The target is a STAS domain-containing protein from Succinimonas.

Target sequence: MDITITENDTHTLMAVSGRIDAITSPDLDAKFNEYHENARKKAAKLPVVLDLSQAEYISSAGLRSVLKMAKTCNAEKNRLLICGIQPLVYEVFRISGFVSILTIVNTREDALAML

Starting nanobody sequence, numbered sequentially: DVQLVESGGGSVQAGGSLRLSCAASGRSLSTFIVAWFRQAPGKEREFVVAILQDGDLTSYADSVKGRFTISVDNAKDTVYLQMNSLKPEDTAVYYCAAKDMGPYSDSNEYYWGLGTQVTVSS

The two are predicted to dock like this:
């Protein structure tokens, strides 16, 4: 699993590739927590775009990490947009029952258009 | 490794109430998503409500918001669905389902109960 974080004037892009599972989800948690702490210190609450277009698998542990990210962003009144979810990965989100509390869009371009 | 037993189904007139129970055995549900799904004859199974207690998150289908309430009794490993202001379109078999969301879980599978029938007559 690889995670890239790109910050600019309008948003932070977190792009994830590979598998988000019990082995790798701690790395996702750590990257988000590091970003979140730095943003809090700067009082900069730019929207976060989580791009999952290259994430080919998510487990329950991975889904829990994403739900925690969403809860953290909501508590800080910061937007989290999730985009590019592959069909098999989307099924994990759908059957969880929590898609209605997430902002999920098809593409990165769609997410950026909502900013 | 988790068994789920639903109870509390039955017949009621429109506007009435029922309380469903989903009792778990084998493991604590504190790190699980526990959800209710329902399936009417000839229709696809649909999501009703879910709770992730560990994350303090709940999610309701729009069709049941304000009428249904999910709750948990951790001492009994039991999840409840209070269904108020029932309508004929709520008639279905209601299934309890649970998915382990613990930090060591790599499974995406739900454990399913056998279901309990709810019938709402006009």
């Amino acid at each position: 699993m690889d995670i890239t974080i790109t910050e600019n004037d309008t948003h932070t892009l977190m792009a994830v590739s590979g598998r988000i599972d019990a082995i790798t989800s701690p790395d996702l948690d750590a990257k988000f927590n590091e970003y979140h702490e730095n943003a809090r210190k700067k009082a900069a609450k730019l929207p976060v775009v989580l791009d999952l277009s290259q994430a080919e698998y998510i487990s329950s542990a991975g889904l829990r990490s994403v739900l925690k990210m969403a809860k953290t962003c909501n508590a800080e009144k910061n937007r989290l947009l999730i985009c590019g979810i592959q069909p098999l990965v989307y099924e994990v989100f759908r059957i969880s029952g929590f898609v209605s509390i997430l902002t999920i869009v098809n593409t990165r371009e769609d997410a950026l258009a909502m900013l | 490794d988790v068994q789920l037993v639903e109870s509390g189904g039955g017949s009621v007139q429109a506007g009435g109430s029922l309380r469903l129970s989903c009792a778990a055995s084998g493991r604590s549900l504190s790190t699980f998503i526990v959800a209710w799904f329902r399936q009417a004859p000839g229709k696809e199974r649909e999501f009703v409500v879910a709770i992730l207690q560990d994350g303090d998150l709940t999610s309701y289908a729009d069709s049941v918001k304000g009428r249904f309430t999910i709750s948990v009794d951790n001492a009994k490993d039991t999840v409840y669905l209070q269904m108020n202001s029932l309508k004929p379109e709520d008639t279905a078999v209601y299934y309890c389902a649970a998915k382990d969301m613990g930090p060591y879980s790599d499974s995406n599978e739900y454990y399913w109960g056998l279901g309990t029938q709810v019938t709402v007559s006009s």

All structures and outcomes described here are computed predictions, and none has been checked by experiment.

## Ile51 to Val

The first variant changes the binder's Ile51, a CDR2 residue that only grazes target Phe98, to Val. Predicted binding is essentially unchanged. Valine makes the same marginal contact, suggesting that the missing methyl group matters little, and the starting design remains the parent sequence.

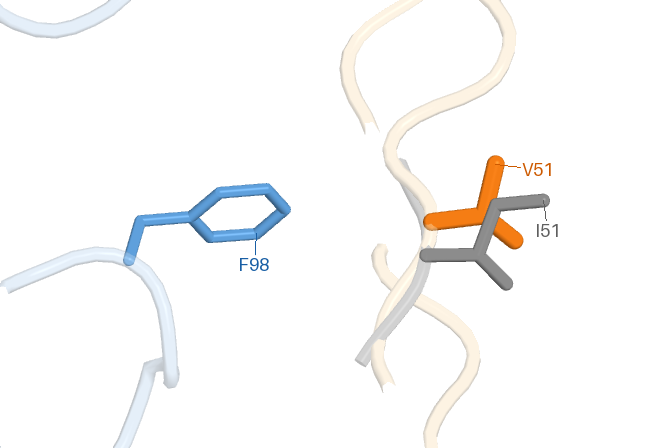
Ile51 to Val beside Phe98, with the old side chain gray, the new one orange and target residues blue. Dashes in these pictures mark polar contacts in a single prediction; the text goes by what most predictions agree on, which may be fewer bonds.

## Asn108 to Gln

In CDR3, Asn108 hydrogen-bonds to the backbone of target Ile58 and Ser60 and rests against Ser59 and Val92. Its replacement with Gln is computed to be unfavorable and is dropped. No reliable pose emerges, but the longer amide may fit this loop conformation poorly.

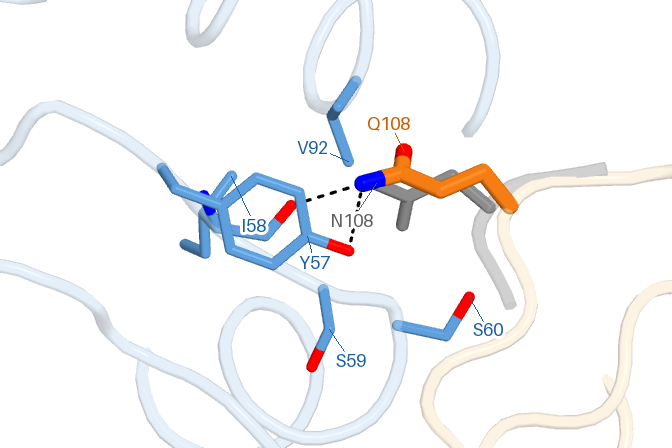
Asn108 to Gln, with target Ile58, Ser59, Ser60 and Val92.

## Positions 57, 105 and 110

This variant combines Leu57 to Phe, Ser105 to Thr and Tyr110 to Trp. Leu57 lies against target Phe98, Ser105 shares a backbone hydrogen bond with Ala61, and Tyr110 contacts Ile95 and bonds to its backbone. Predicted affinity is lower, so the parent sequence stays. All three add bulk, but the complex is too uncertain to implicate any one.

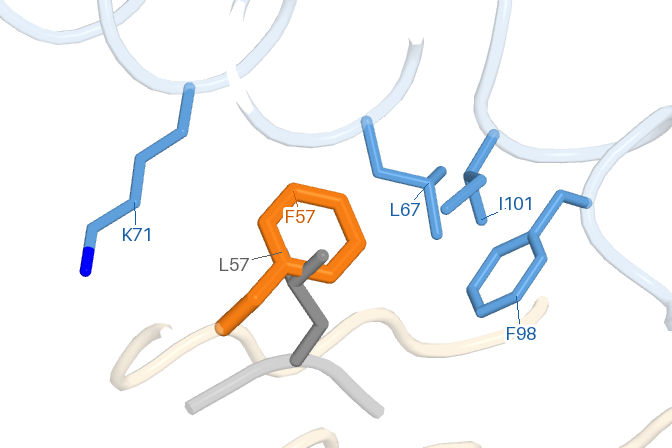
Leu57 to Phe, with target Leu67, Lys71, Phe98 and Ile101.

## Asp56 to Gly

Asp56 in CDR2, which just reaches target Lys71, becomes Gly. The replacement is predicted to diminish binding and is discarded. The model finds no dependable pose, and so faint an original contact does not explain the loss; glycine may loosen the loop.

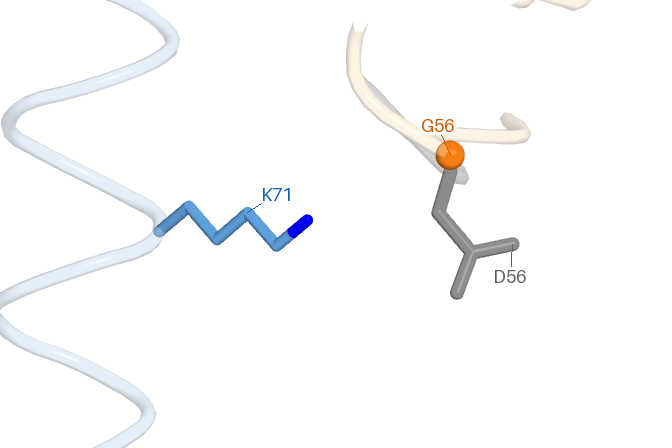
Asp56 to Gly near target Lys71.

## Gly102 to Pro

Gly102 in CDR3 brushes target Ala61 and Arg64 and is replaced with Pro. Predicted binding is improved, making this variant the parent sequence. Proline itself adds little contact, but binder Pro103 now meets target Arg64, and Tyr104 reaches Pro26 and hydrogen-bonds to Asp29. Binder Asp100 and Asn108 lose contacts, so the benefit probably comes from reshaping the loop.

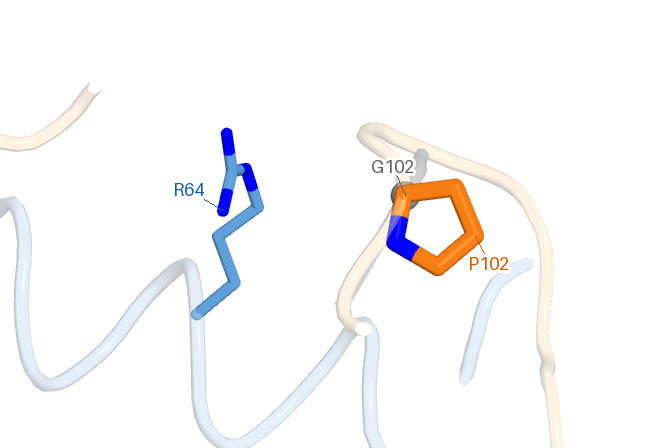
Gly102 to Pro near target Arg64.

## Gly55 to Leu

The next replacement is Gly55 to Leu, at a CDR2 position whose backbone hydrogen-bonds to target Lys71. It is predicted to boost binding and is carried forward. Leucine preserves that bond and packs against target Arg64 and Lys68, whose long aliphatic stems probably offer a nonpolar surface that glycine cannot use.

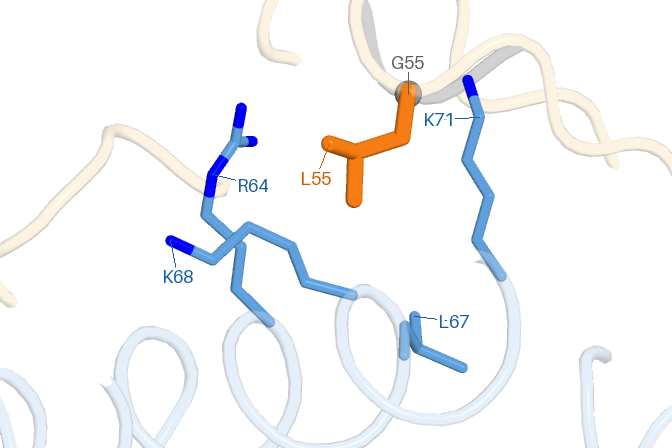
Gly55 to Leu, with target Arg64, Leu67, Lys68 and Lys71.

## Positions 99, 102 and 108

Three CDR3 replacements come together: Lys99 to Met, Pro102 back to Gly, and Asn108 to Gln. In the parent sequence, Lys99 skims target Ser60, Pro102 skims Arg64, and Asn108 has no persistent contact. The combination is computed to be favorable and becomes the new parent sequence.

Met99 packs against target Ser60 and Ile95, while Gln108 lies on Tyr57 and Val92 and bonds to the Ile58 backbone. Binder Asp100 and Ser105 gain hydrogen bonds to target Ser60, although Leu57, Pro103 and Tyr104 each give up packing. No single replacement can be credited. Gln108 was unfavorable alone in the starting design, so its effect appears to depend on context.

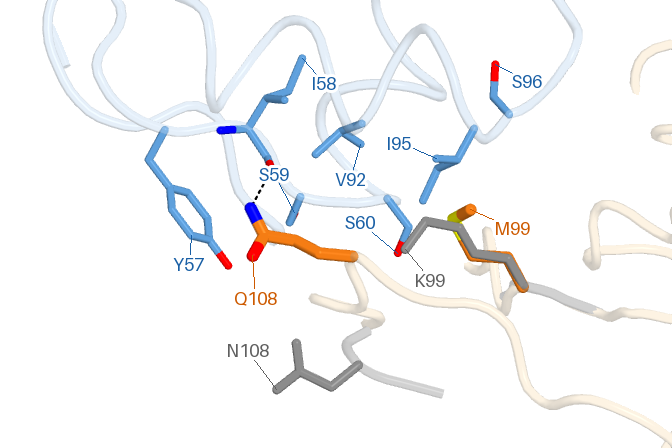
Asn108 to Gln and Lys99 to Met near target Tyr57, Ser60, Val92 and Ile95, with the old binder laid onto the new pose.

## Positions 52, 55 and 100

Here Leu52 changes to Asp, Leu55 to Tyr and Asp100 to Glu. Leu52 rests on target Phe98, Leu55 on Arg64 and Lys68, and the Asp100 backbone bonds to Ser60. Predicted binding is sharply reduced, and the variant is set aside. Tyr55 and Glu100 preserve the earlier contacts, whereas Asp52 leaves Phe98 for a salt bridge with target Arg64. Binder Ile33, Leu57 and Met99 also lose packing. A charge beside Phe98 is a plausible cause, though it is not tested alone.

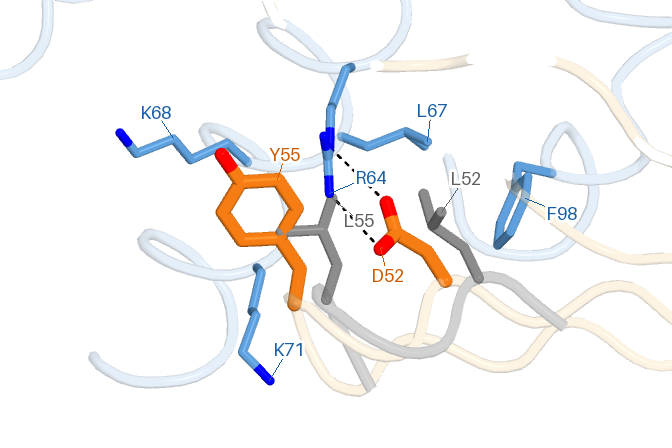
Leu55 to Tyr and Leu52 to Asp, with target Arg64, Lys68 and Phe98.

## Positions 33, 52 and 55

Ile33 in CDR1, which contacts target Ser96 and Phe98, becomes Tyr, alongside Leu52 to Ile at Phe98 and Leu55 to Met at Arg64 and Lys68. Together they are predicted to diminish binding, and none is kept. Tyr33 adds a bond to the target's Ser96 backbone and Met55 reaches Leu67. However, binder Leu57 loses target Ile101, Met99 loses Ile95, and Tyr110 loses its bond to Ile95, which may outweigh those gains.

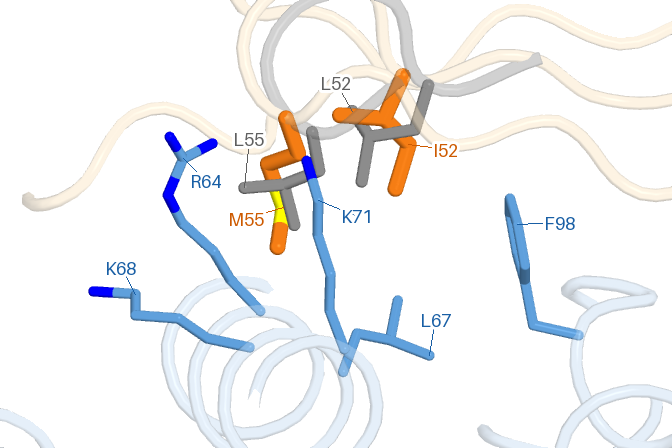
Leu55 to Met and Leu52 to Ile, with target Arg64, Leu67, Lys68 and Phe98.

## Gln108 to Trp

Gln108, which contacts target Tyr57, Val92 and the Ile58 backbone, is exchanged for Trp. Predicted affinity is lower, and Gln stays. The indole packs on target Val92 and Ile95 but forfeits the Ile58 hydrogen bond, and binder Asp106 loses its bond to target Ser59. Bulk seems a poor substitute for these polar contacts.

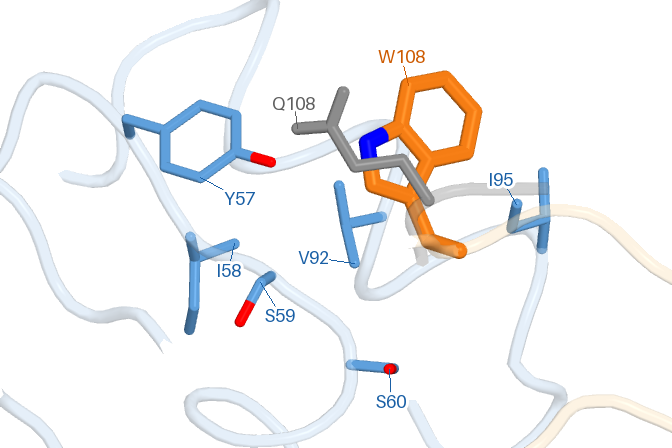
Gln108 to Trp, with target Tyr57, Ile58, Val92 and Ile95.

## Asp54 to Glu

Asp54 in CDR2 forms a salt bridge with target Arg64. Lengthening it to Glu leaves predicted binding about the same, and the parent sequence stands. The bridge survives, while binder Leu55 shifts from target Arg64 to Leu67, so either acid appears to fit.

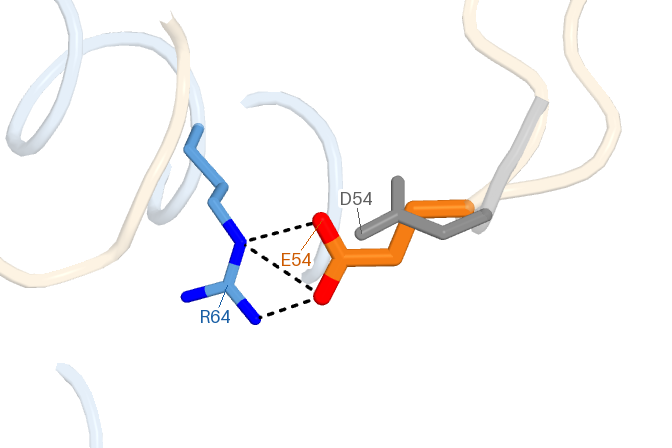
Asp54 to Glu beside target Arg64.

## Glu109 to Tyr

This variant puts Tyr in place of Glu109, a CDR3 residue in glancing contact with target Ile95. The replacement is computed to be neutral and is not adopted. Tyrosine comes no more firmly into contact, suggesting a peripheral position.

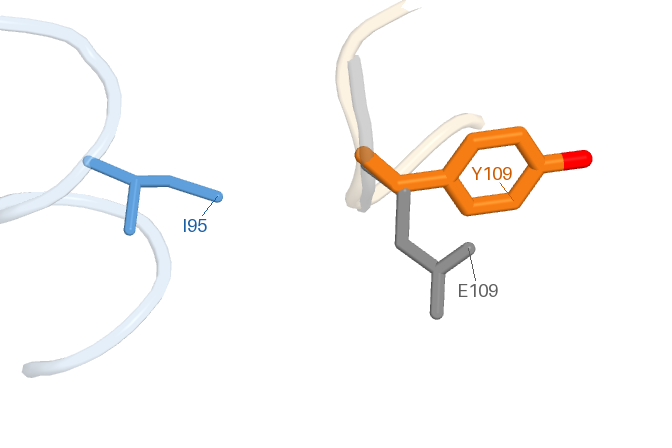
Glu109 to Tyr near target Ile95.

## Ser107 to Gln

Ser107 in CDR3 hydrogen-bonds to target Ser60 through its backbone. With Gln here, predicted affinity is comparable, and Ser is retained. The backbone bonds persist, which probably explains the tolerance, even though binder Met99 and Met101 each lose a contact.

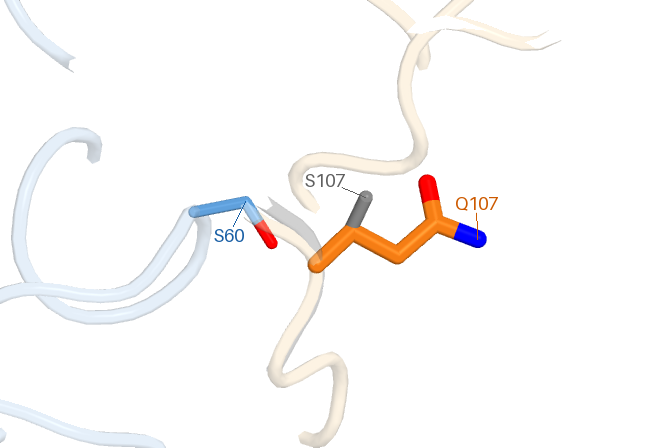
Ser107 to Gln beside target Ser60.

## Positions 50, 51 and 107

Ala50 to Tyr and Ile51 to Leu now accompany Ser107 to Gln. Ala50 packs against target Phe98, Ile51 grazes it, and Ser107 bonds to Ser60. The variant is computed to be strongly unfavorable and is abandoned. Tyr50 reaches target Phe98 and Ile101, but Leu51 loses touch, and binder Ile33, Phe47 and Leu52 separate from Ser96, Gly97 and Phe98, respectively. Since Gln107 alone is neutral, the CDR2 pair is suspect, perhaps because tyrosine crowds a space suited to alanine.

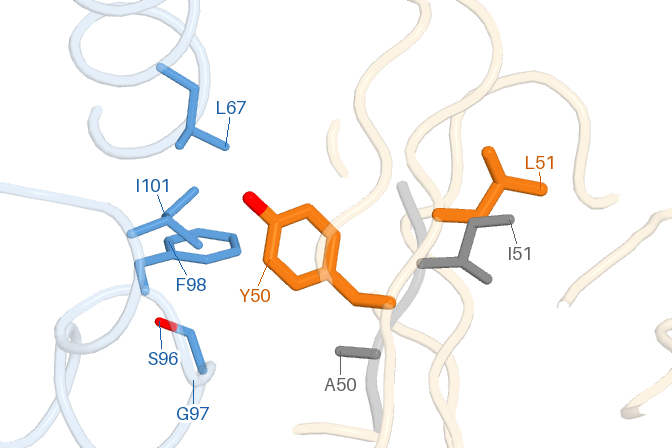
Ala50 to Tyr and Ile51 to Leu, with target Ser96, Gly97, Phe98 and Ile101.

## Asp54 to Ser

Asp54, the salt-bridge partner of target Arg64, is replaced with Ser. Predicted binding is effectively unchanged, so the parent sequence is kept. Serine scarcely reaches Arg64, implying that the bridge contributes little or that a new contact between binder Leu55 and target Leu67 compensates.

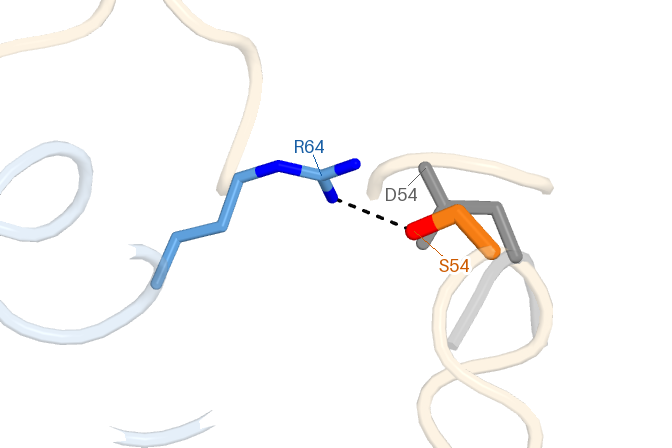
Asp54 to Ser beside target Arg64.

## Positions 55, 104 and 107

The replacements are Leu55 to Tyr, Tyr104 to Phe and Ser107 to Asp. Leu55 lies on target Arg64 and Lys68, Tyr104 brushes Ala22, and Ser107 bonds to Ser60. Predicted binding is reduced, and none carries forward. Tyr55 gains a hydrogen bond to target Arg64 and packing on Leu67 and Lys71, while binder Leu57 loses Leu67. The other two positions keep their contacts, leaving no clear explanation for the decline.

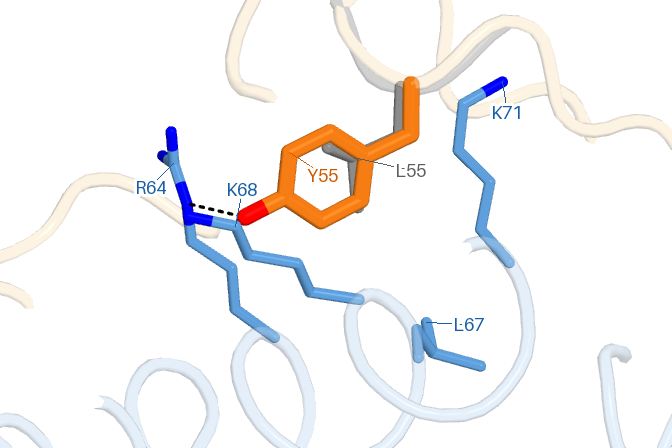
Leu55 to Tyr, with target Arg64, Leu67, Lys68 and Lys71.

## Met99 to Tyr

Met99, which packs against target Ser60 and Ile95, becomes Tyr. This is predicted to diminish binding, so Met remains. Tyrosine keeps Ser60 but loses Ile95, probably because a rigid ring cannot follow the path of a flexible methionine.

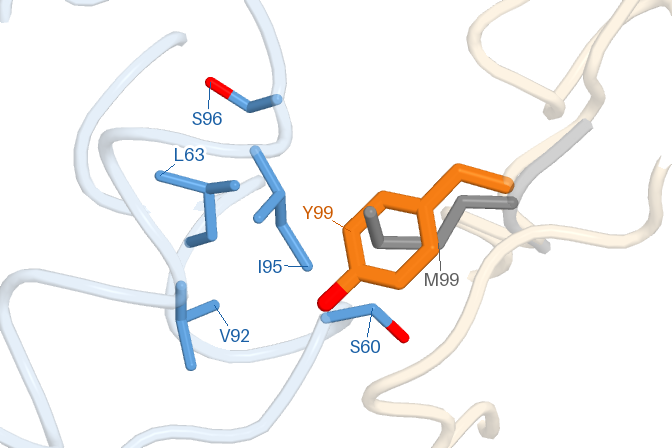
Met99 to Tyr, with target Ser60 and Ile95.

## Asp54 to Ile

Replacing Asp54 with Ile removes the charge that pairs with target Arg64. Predicted affinity is similar, and Asp stays. Isoleucine packs against the arginine instead. Together with Glu and Ser, this suggests a permissive position with a dispensable salt bridge.

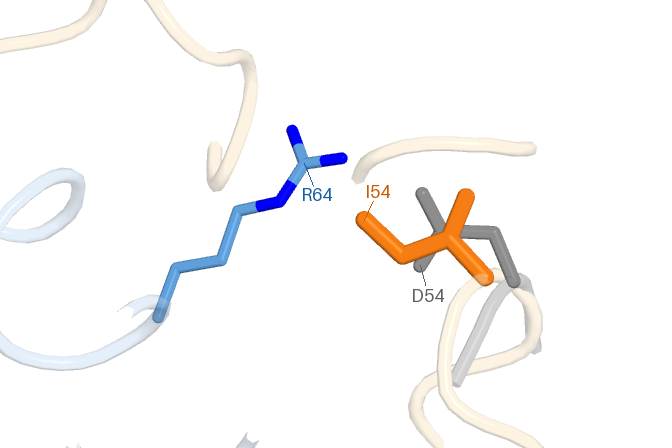
Asp54 to Ile beside target Arg64.

## What the predictions favor

The best design differs from the start by Gly55 to Leu, Lys99 to Met and Asn108 to Gln. Its predicted binding is greatly improved, and its interface is modelled with confidence.

Final sequence: DVQLVESGGGSVQAGGSLRLSCAASGRSLSTFIVAWFRQAPGKEREFVVAILQDLDLTSYADSVKGRFTISVDNAKDTVYLQMNSLKPEDTAVYYCAAMDMGPYSDSQEYYWGLGTQVTVSS

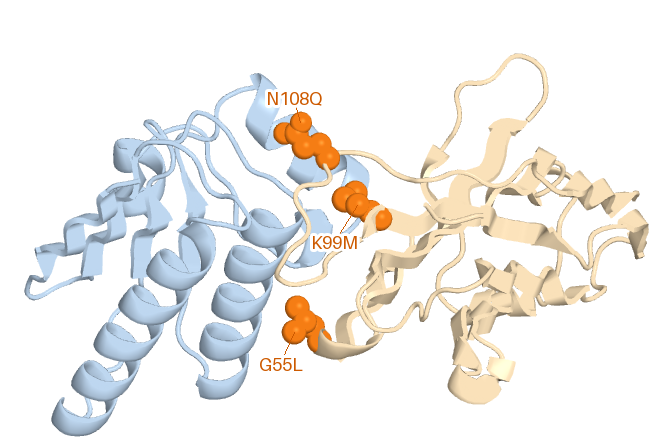
The final complex, with the target pale blue, the binder pale orange and side chains that differ from the start as orange spheres.

The predictions favor a compact nonpolar surround for target Phe98, supplied by binder Ile33, Ala50, Leu52 and Leu57, with binder Ser59 hydrogen-bonding to target Gly97 and Ser100. Leucine at binder position 55 suits the stems of target Arg64 and Lys68.

In CDR3, flexible Met99 and aromatic Tyr110 cover target Ile95, and Met101 lies against Leu63 and Arg64. The loop's backbone bonds to target Ser60 and Ala61, while the Gln108 amide, in this context, bonds to the Ile58 backbone. Binder positions 54, 107 and 109 tolerate the replacements tried singly, as does position 51 with Val.

The predictions disfavor large rings at 99 and 108 and glycine at 56. Less certainly, because they appear only in combinations, bulk at 50 and charge at 52 are best avoided. New contacts seem to offer little when they displace the existing packing around target Phe98 and Ile95.